# A minibinder against a cacao EF-hand protein

The target is a calcium-binding EF-hand family protein from Theobroma cacao, possibly just one domain of it, and the binder is an 86-residue minibinder. All structures and binding effects here are computed predictions, and none has been measured.

Target sequence: MAQFSQRSGQSADALKKKLEGVFNSYAKGGSLNNSQLREAFEHLGAKMPHKETEEAMNYADKNKDNVIRGDEEMNSLVQYALQKGYGEDA

Starting binder sequence: SLELLRELNQLIQELEELEKISPFGMYIKDIILAGKRQEPEVAEMNYNYYLMKIAKSPITPVMIETRKKTEKLIKVLRKLKKLRNQ

Predicted starting complex, target first:
């Protein structure tokens, strides 16, 4: 299986939907706080779940309230995770 | 060995108590996770991140104990990894 094909086409769209599913499963009540986001990254196999949480929150938390809420912030979170290669084996 | 695994488990229990009372507990939690996974390199990565995050704070007894236990944990994990690779 070619490594580059997983990052450039239909694979990227499939990973995006998969990552949306994972983050939404942790988004109790429609938002992700730091603890929930950490759990999601732990599930996704992050070596440093809290560090990833801090970086992802900084990238995606547009209104700086320390939660990921709404479609815009969720889409930014998924983009961050996709950039980092998450979802490929889960 | 059985003795190293006992020591690992004891250190993890002690770090779990420090996690509960530390204002930096979420960083300690990731060290603990790496310890439970027996991944010494990942434990060291998370320990270095913890050290960076506490660098600007006054030194406390909890920080001193966390450092002592984490450094022992990493040594135990390295010994366990060496035995697995034999």
């Amino acid at each position: 299986m070619a490594q580059f094909s997983q990052r450039s086409g239909q694979s990227a769209d499939a990973l995006k939907k998969k990552l949306e599913g994972v983050f939404n499963s942790y988004a109790k009540g429609g938002s992700l706080n730091n603890s929930q986001l950490r759990e999601a990254f732990e599930h996704l196999g992050a070596k440093m779940p809290h560090k990833e949480t801090e970086e992802a929150m900084n990238y995606a938390d547009k209104n700086k309230d320390n939660v990921i809420r709404g479609d815009e912030e969720m889409n930014s979170l998924v983009q961050y995770a996709l950039q980092k290669g998450y979802g490929e084996d889960a | 060995s059985l003795e190293l695994l006992r020591e690992l488990n004891q250190l993890i229990q002690e770090l779990e108590e420090l996690e509960k009372i530390s204002p930096f507990g979420m960083y300690i939690k990731d060290i603990i996770l790496a310890g439970k996974r027996q991944e010494p390199e990942v434990a060291e990565m998370n320990y270095n991140y913890y050290l960076m995050k506490i660098a600007k704070s006054p030194i406390t007894p909890v920080m001193i104990e966390t450092r002592k236990k984490t450094e022992k944990l990493i040594k135990v994990l390295r010994k366990l990894k060496k035995l697995r690779n034999q």

The binder starts with its second and third helices against the target. From helix 2, Met26, Tyr27, Lys29, Asp30 and Leu33 meet a surface formed by target Arg38, Glu42, Pro49, His50 and Glu54. From helix 3, Val42, Met45 and Asn46 lie along the target's Lys47–Met48 loop, while Tyr49 and Lys53 reach toward target Glu54.

Each mutant is compared with the parent sequence, meaning the best design so far. A mutation is carried forward only if it improves on that parent.

## Contacts around target Glu54, Arg38 and Glu42

The mutant bearing Tyr49 to Gln is predicted to engage the target less tightly than the parent sequence does. On helix 3, the tyrosine rests against target Met48 and Lys51 and hydrogen-bonds to target Glu54. Glutamine can also donate a hydrogen bond, but it is shorter and has no ring, so it may struggle to do both jobs. The mutant has no reliable modelled placement, which leaves its contacts unknown.

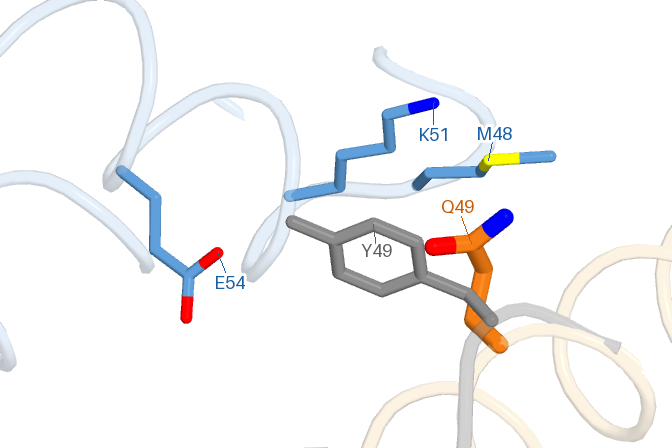
Binder Tyr49 to Gln beside target Met48, Lys51 and Glu54, with the old side chain in gray, the new one in orange and target residues in blue. Here and below, any dashes link polar atoms that lie close in one sampled model; only those that persist from model to model count as bonds in the text.

With Met26 to Leu, the mutant roughly matches the parent sequence in predicted binding. The methionine on helix 2 touches target Arg38 and His50, whereas leucine keeps only His50. Either hydrophobic side chain seems adequate in this setting, and the parent keeps Met26.

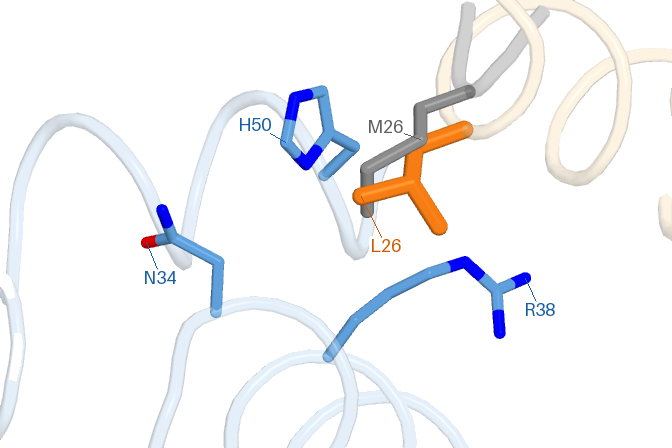
Binder Met26 to Leu, with target Asn34, Arg38 and His50.

Changing Arg37 to Tyr is predicted to be highly detrimental to binding. This helix 2 arginine only grazes target Glu42 and Ala46, and the tyrosine mutant cannot be placed with confidence. Such light contact does not explain so large a loss, though removing a positive charge near a glutamate may contribute.

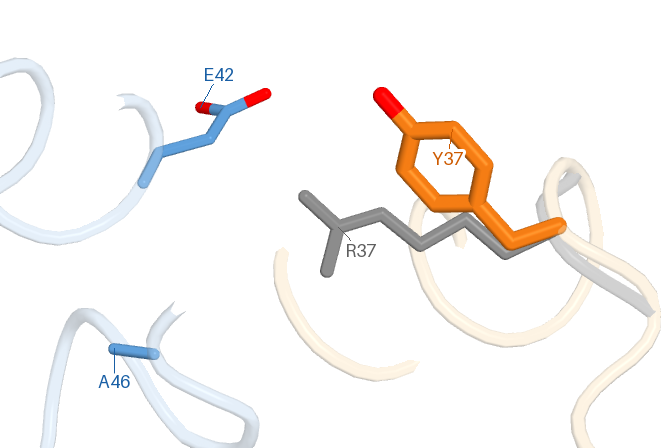
Binder Arg37 to Tyr, overlaid on the parent's pose near target Glu42 and Ala46.

The binder bearing Tyr27 to Gln is expected to hold the target far less tightly than the parent does. From helix 2, Tyr27 lays its ring against target His50 and hydrogen-bonds to target Glu54. The mutant's binding mode is uncertain, but glutamine probably cannot supply the same combination of broad surface and long reach.

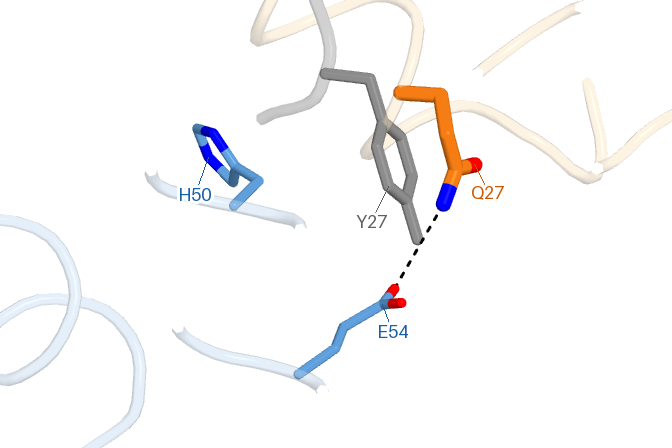
Binder Tyr27 to Gln, with target His50 and Glu54.

The Lys29 to Met mutant underperforms the parent sequence in the prediction. Lys29 lies against target Arg38 on the helix 2 side of the interface, bringing two positive charges close together. Methionine removes that repulsion, yet no dependable arrangement of the complex emerges. The contacts leave this unexplained, and they show that an apparent charge clash does not guarantee an easy gain.

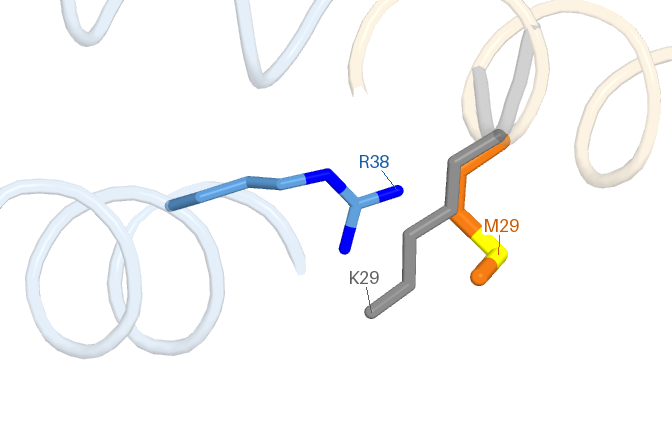
Binder Lys29 to Met, next to target Arg38.

Applied to this binder, Tyr27 to Asn is predicted to do severe harm to binding. Asparagine is even shorter than glutamine, and it is unlikely to span the distance from target His50 to Glu54 as tyrosine does. With the mutant's position again unresolved, this explanation remains an inference.

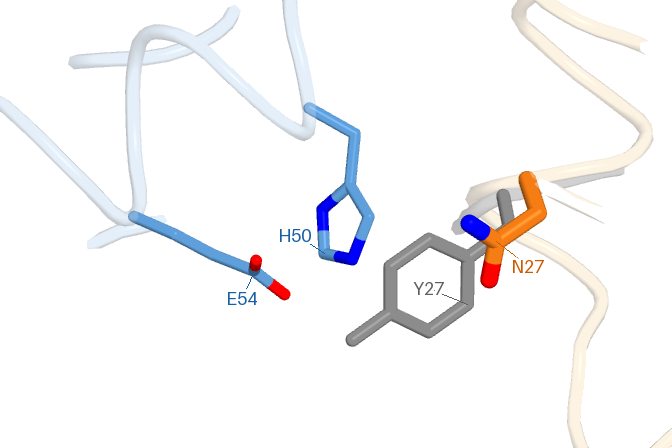
Binder Tyr27 to Asn, with target His50 and Glu54.

## Target residues Arg38 and Lys47 to His50

The mutant carrying Asp30 to Thr binds far less tightly than the parent in the model. Asp30, on helix 2, forms a salt bridge with target Arg38, sits against target Pro49 and His50, and hydrogen-bonds to the His50 backbone. One small side chain thus links two separate stretches of the target. Threonine has no charge for the salt bridge, and its mutant finds no well-defined placement.

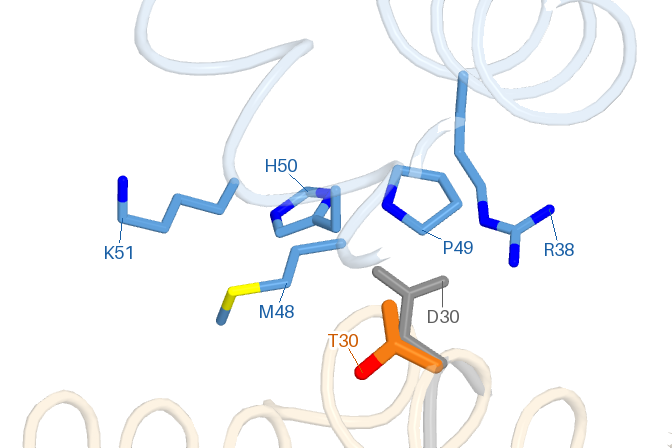
Binder Asp30 to Thr, overlaid on the parent's pose by target Arg38, Pro49 and His50.

With Asp30 to Asn, predicted binding falls far below that of the parent sequence. This comparison is especially informative because asparagine has nearly the size and shape of aspartate and can still accept a hydrogen bond. Its contacts cannot be established, but the result suggests that the negative charge facing target Arg38 matters greatly.

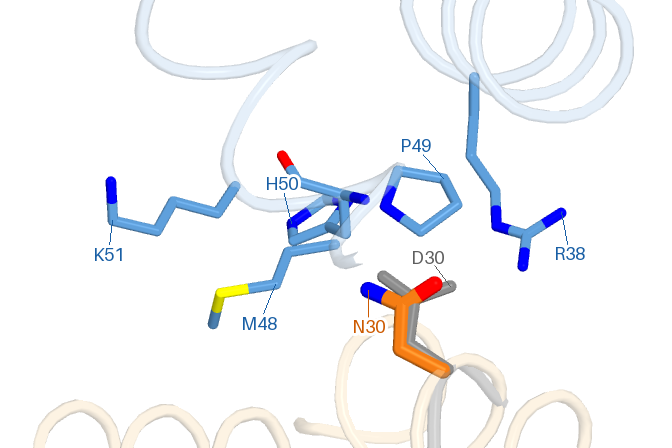
Binder Asp30 to Asn, superimposed on the parent's pose with target Arg38, Pro49 and His50.

Asp30 to Met is also computed to be very damaging, with no trustworthy model of the complex. Methionine could in principle lean on target Pro49, but it cannot pair with Arg38 and is a poor partner for the His50 backbone. Extra hydrophobic surface apparently does not replace those polar bonds.

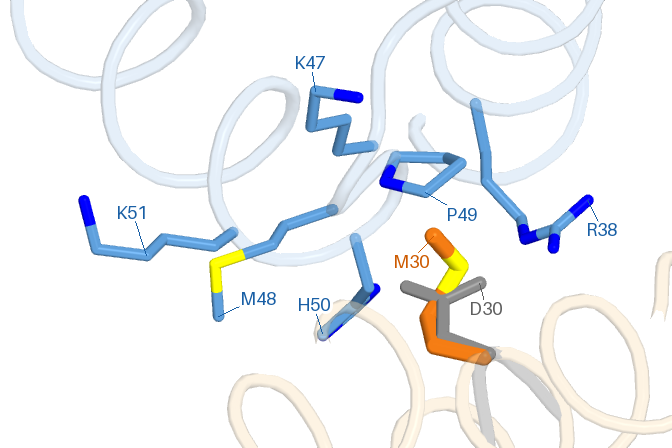
Binder Asp30 to Met, placed on the parent's pose near target Arg38, Pro49 and His50.

The binder with Asn46 to Trp is predicted to grip the target much more weakly than the parent does. On helix 3, Asn46 hydrogen-bonds to the backbone of target Lys47 and nestles against target Met48. Bonding to a backbone requires a close approach, which the bulky indole ring may prevent. The mutant's orientation is too uncertain to confirm a clash.

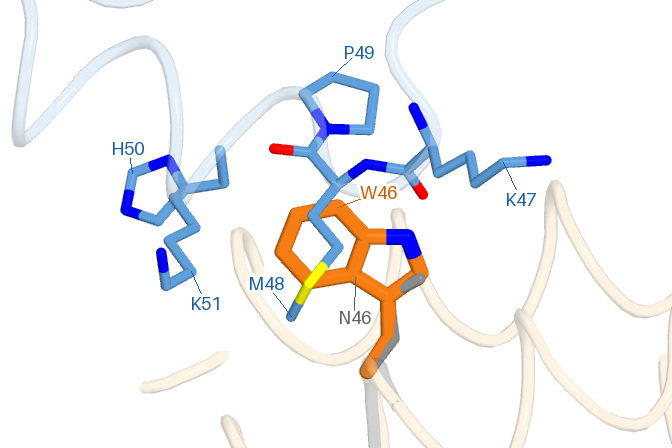
Binder Asn46 to Trp, overlaid on the parent's pose beside target Lys47, Met48 and Pro49.

The Asp30 to Ser mutant ranks far behind the parent sequence in predicted binding and has no settled position on the target. Serine is small and polar, so crowding is an unlikely cause. More plausibly, a short neutral hydroxyl cannot stand in for a carboxylate that holds both target Arg38 and the His50 backbone.

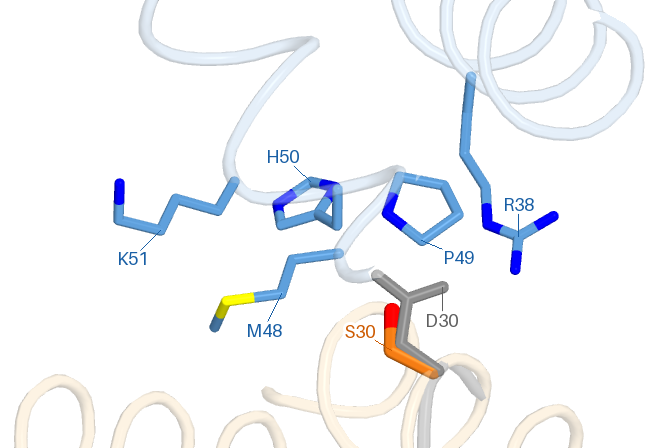
Binder Asp30 to Ser, shown on the parent's pose with target Arg38, Pro49 and His50.

Replacing Asp30 with Phe is expected to be strongly detrimental. Aromatic rings can stack with arginine or histidine, but no credible arrangement of that kind appears here. Phenylalanine gives up both the salt bridge and the backbone hydrogen bond, and its bulk may add to the problem.

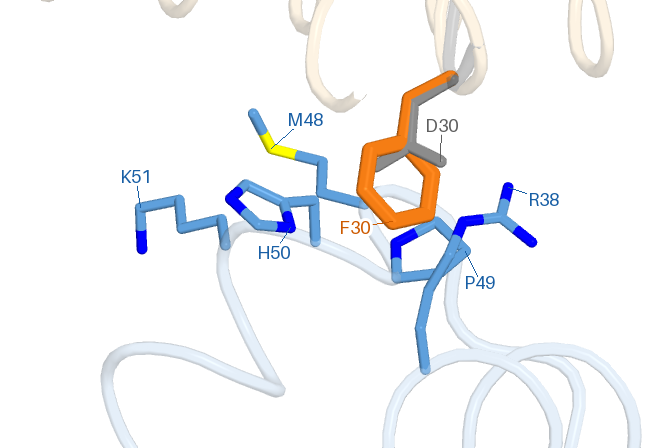
Binder Asp30 to Phe, overlaid on the parent's pose near target Arg38, Pro49 and His50.

The mutant bearing Asp30 to Leu engages the target far less tightly in the prediction, again without a reliable bound structure. Leucine branches at the same point as aspartate but ends in methyl groups instead of oxygens. Small or large, polar or hydrophobic, every replacement at this position lacks the negative charge, which is the likeliest shared cause. The parent sequence is still the starting design.

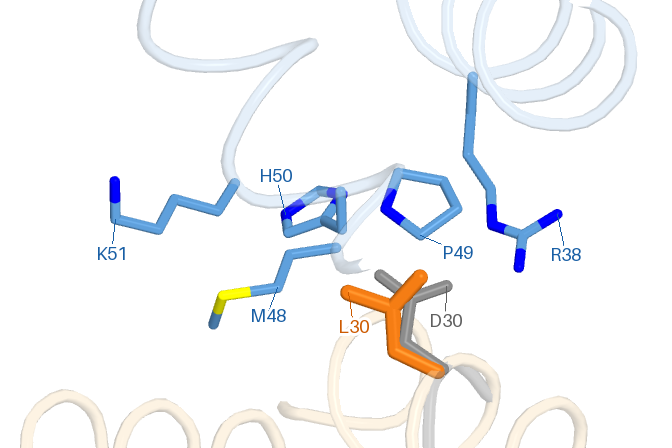
Binder Asp30 to Leu, superimposed on the parent's pose by target Arg38, Pro49 and His50.

## Along binder helix 3

With Leu51 to Val, the mutant outperforms the parent sequence in predicted binding. Neither side chain makes a lasting contact with the target, so the interface offers no direct explanation. The smaller valine might alter how helix 3 sits within the binder, but that is conjecture. Val51 becomes part of the parent sequence.

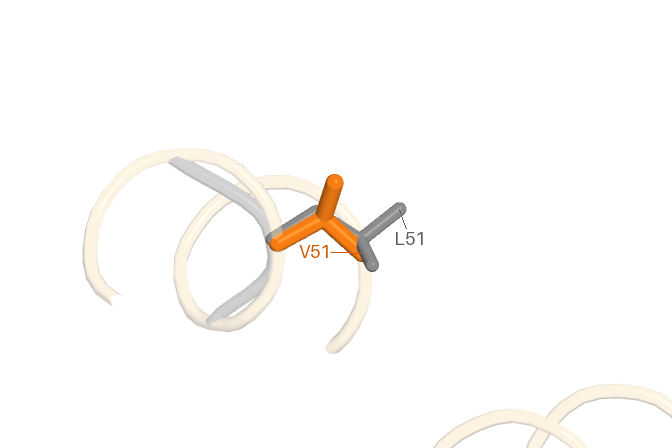
Binder Leu51 to Val, with no target residue near enough to be drawn.

Tyr49 to Phe is predicted to be detrimental to binding. Phenylalanine keeps the ring contacts with target Met48 and Lys51 but loses the hydrogen bond to Glu54. Since the two side chains differ only by a hydroxyl, that bond appears to be valuable. Taken with the glutamine mutant, this suggests that the site wants both a ring and a polar tip, so Tyr49 stays.

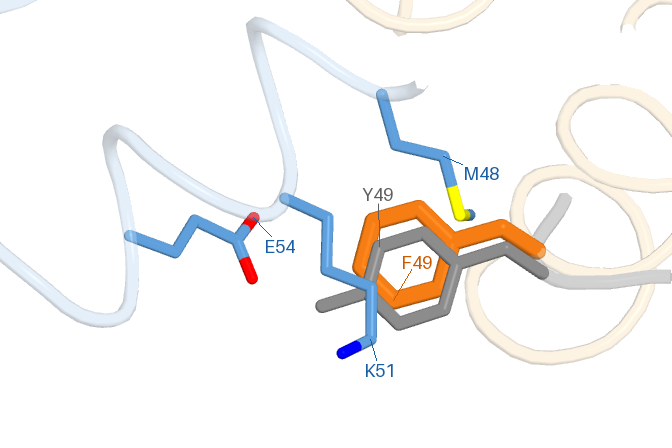
Binder Tyr49 to Phe, with target Met48, Lys51 and Glu54.

## Along binder helix 2

The binder bearing Leu33 to Ser is predicted to engage the target more tightly than the parent does. Leucine presses against target Glu42 and Pro49, placing a hydrophobic group beside a charged one. Serine instead hydrogen-bonds to both target Arg38 and Glu42, as a hydroxyl can accept and donate at once.

Two other contacts appear as well: binder Arg37 forms a salt bridge with target Glu42, and binder Met45 touches target Lys47. The gain may therefore come partly from serine's own bonds and partly from the room it leaves its neighbors. Ser33 joins Val51 in the parent sequence.

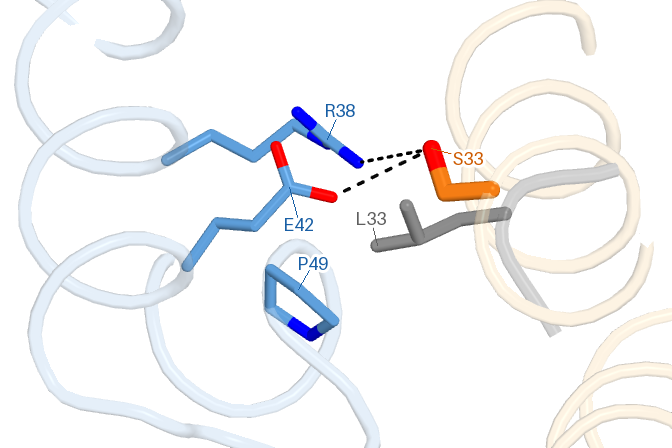
Binder Leu33 to Ser, among target Arg38, Glu42 and Pro49.

The Arg37 to Lys mutant comes out about level with this parent in computed binding. Lysine preserves the salt bridge to target Glu42, while the contact between binder Met45 and target Lys47 disappears at no evident cost. Either long, positive side chain seems to serve, in contrast to the tyrosine tried on the starting design. The parent retains Arg37.

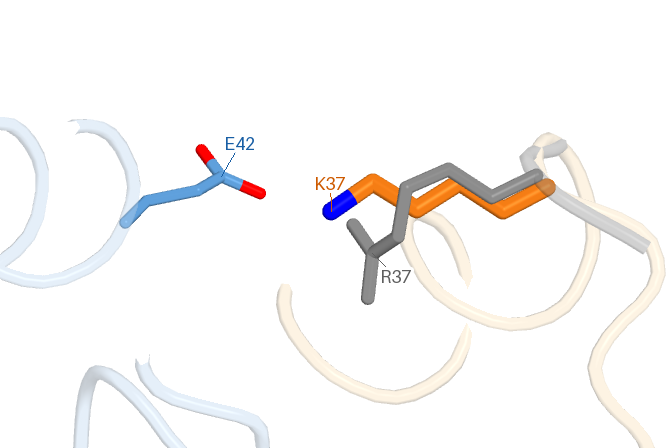
Binder Arg37 to Lys, facing target Glu42.

In this background, Tyr27 to Lys is predicted to weaken binding. The tyrosine now lies against both target His50 and Glu54 and hydrogen-bonds to the latter. Lysine still touches His50, hydrogen-bonds to it, and forms a salt bridge with Glu54. However, binder Lys53 loses its own salt bridge to that glutamate, so one ion pair seems merely to displace another. Like glutamine and asparagine, lysine also lacks the ring, and Tyr27 is kept.

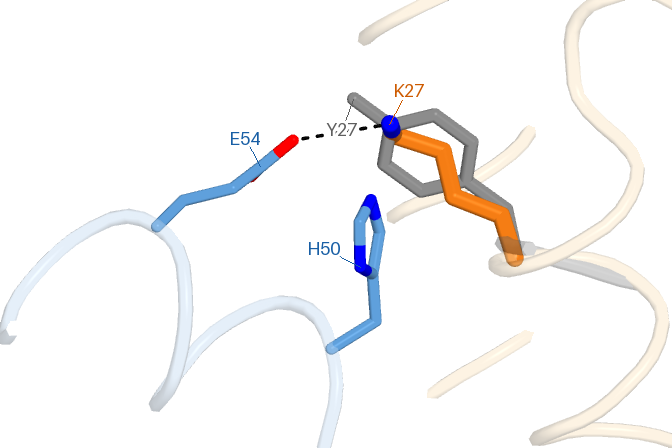
Binder Tyr27 to Lys, with target His50 and Glu54.

Made on the parent containing Ser33 and Val51, Met26 to Leu is predicted to give tighter binding. Methionine touches target Arg38 and His50, while leucine now rests on Asn34 and His50. On the starting design, the same mutation was neutral and did not engage Asn34. The intervening mutations may have shifted the fit slightly, although their separate roles are unknown. Leu26 is carried forward, showing that a neutral mutation can be worth revisiting once its surroundings change.

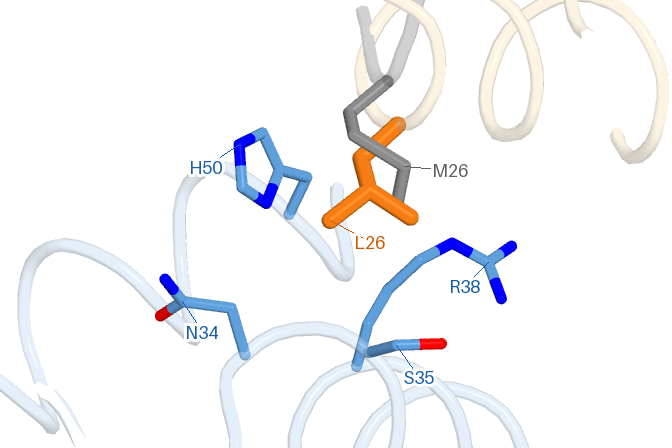
Binder Met26 to Leu, with target Asn34, Ser35, Arg38 and His50.

## The whole interface

The best design combines Leu51 to Val, Leu33 to Ser and Met26 to Leu. It is predicted to bind far better than the starting design, and its interface is modelled with confidence.

Final binder sequence: SLELLRELNQLIQELEELEKISPFGLYIKDIISAGKRQEPEVAEMNYNYYVMKIAKSPITPVMIETRKKTEKLIKVLRKLKKLRNQ

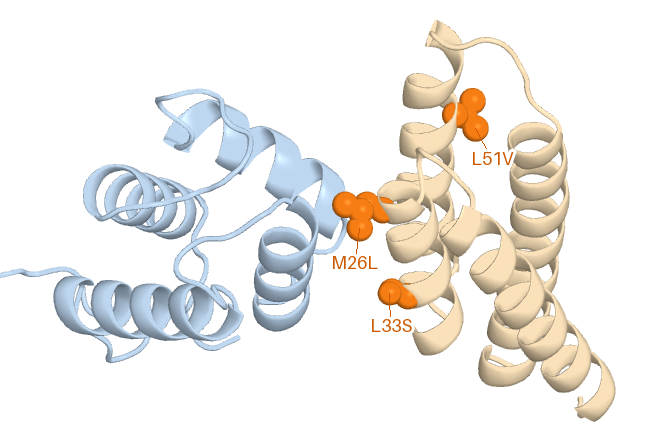
The final complex, with the target in pale blue, the binder in pale orange and the side chains that differ from the start as orange spheres.

The predictions favor a binder built around Asp30, whose carboxylate pairs with target Arg38 and bonds to the His50 backbone. They favor tyrosines at binder positions 27 and 49, each offering a ring to the target surface and a hydroxyl to target Glu54, which also pairs with binder Lys53. Against the backbone of target Lys47, they prefer the compact, polar Asn46 to a bulky ring.

Near target Arg38 and Glu42, the models prefer a small hydroxyl side chain at binder position 33 and a positive one, arginine or lysine, at 37. With Ser33 and Val51 in place, leucine suits position 26 against target Asn34 and His50. Valine at 51 and lysine at 29 are also preferred, for reasons the contacts do not reveal.

The changes to avoid, on these predictions, are neutralizing Asp30, replacing either interface tyrosine, putting large aromatics at 37 or 46, and adding a lysine at 27 that may compete for Glu54.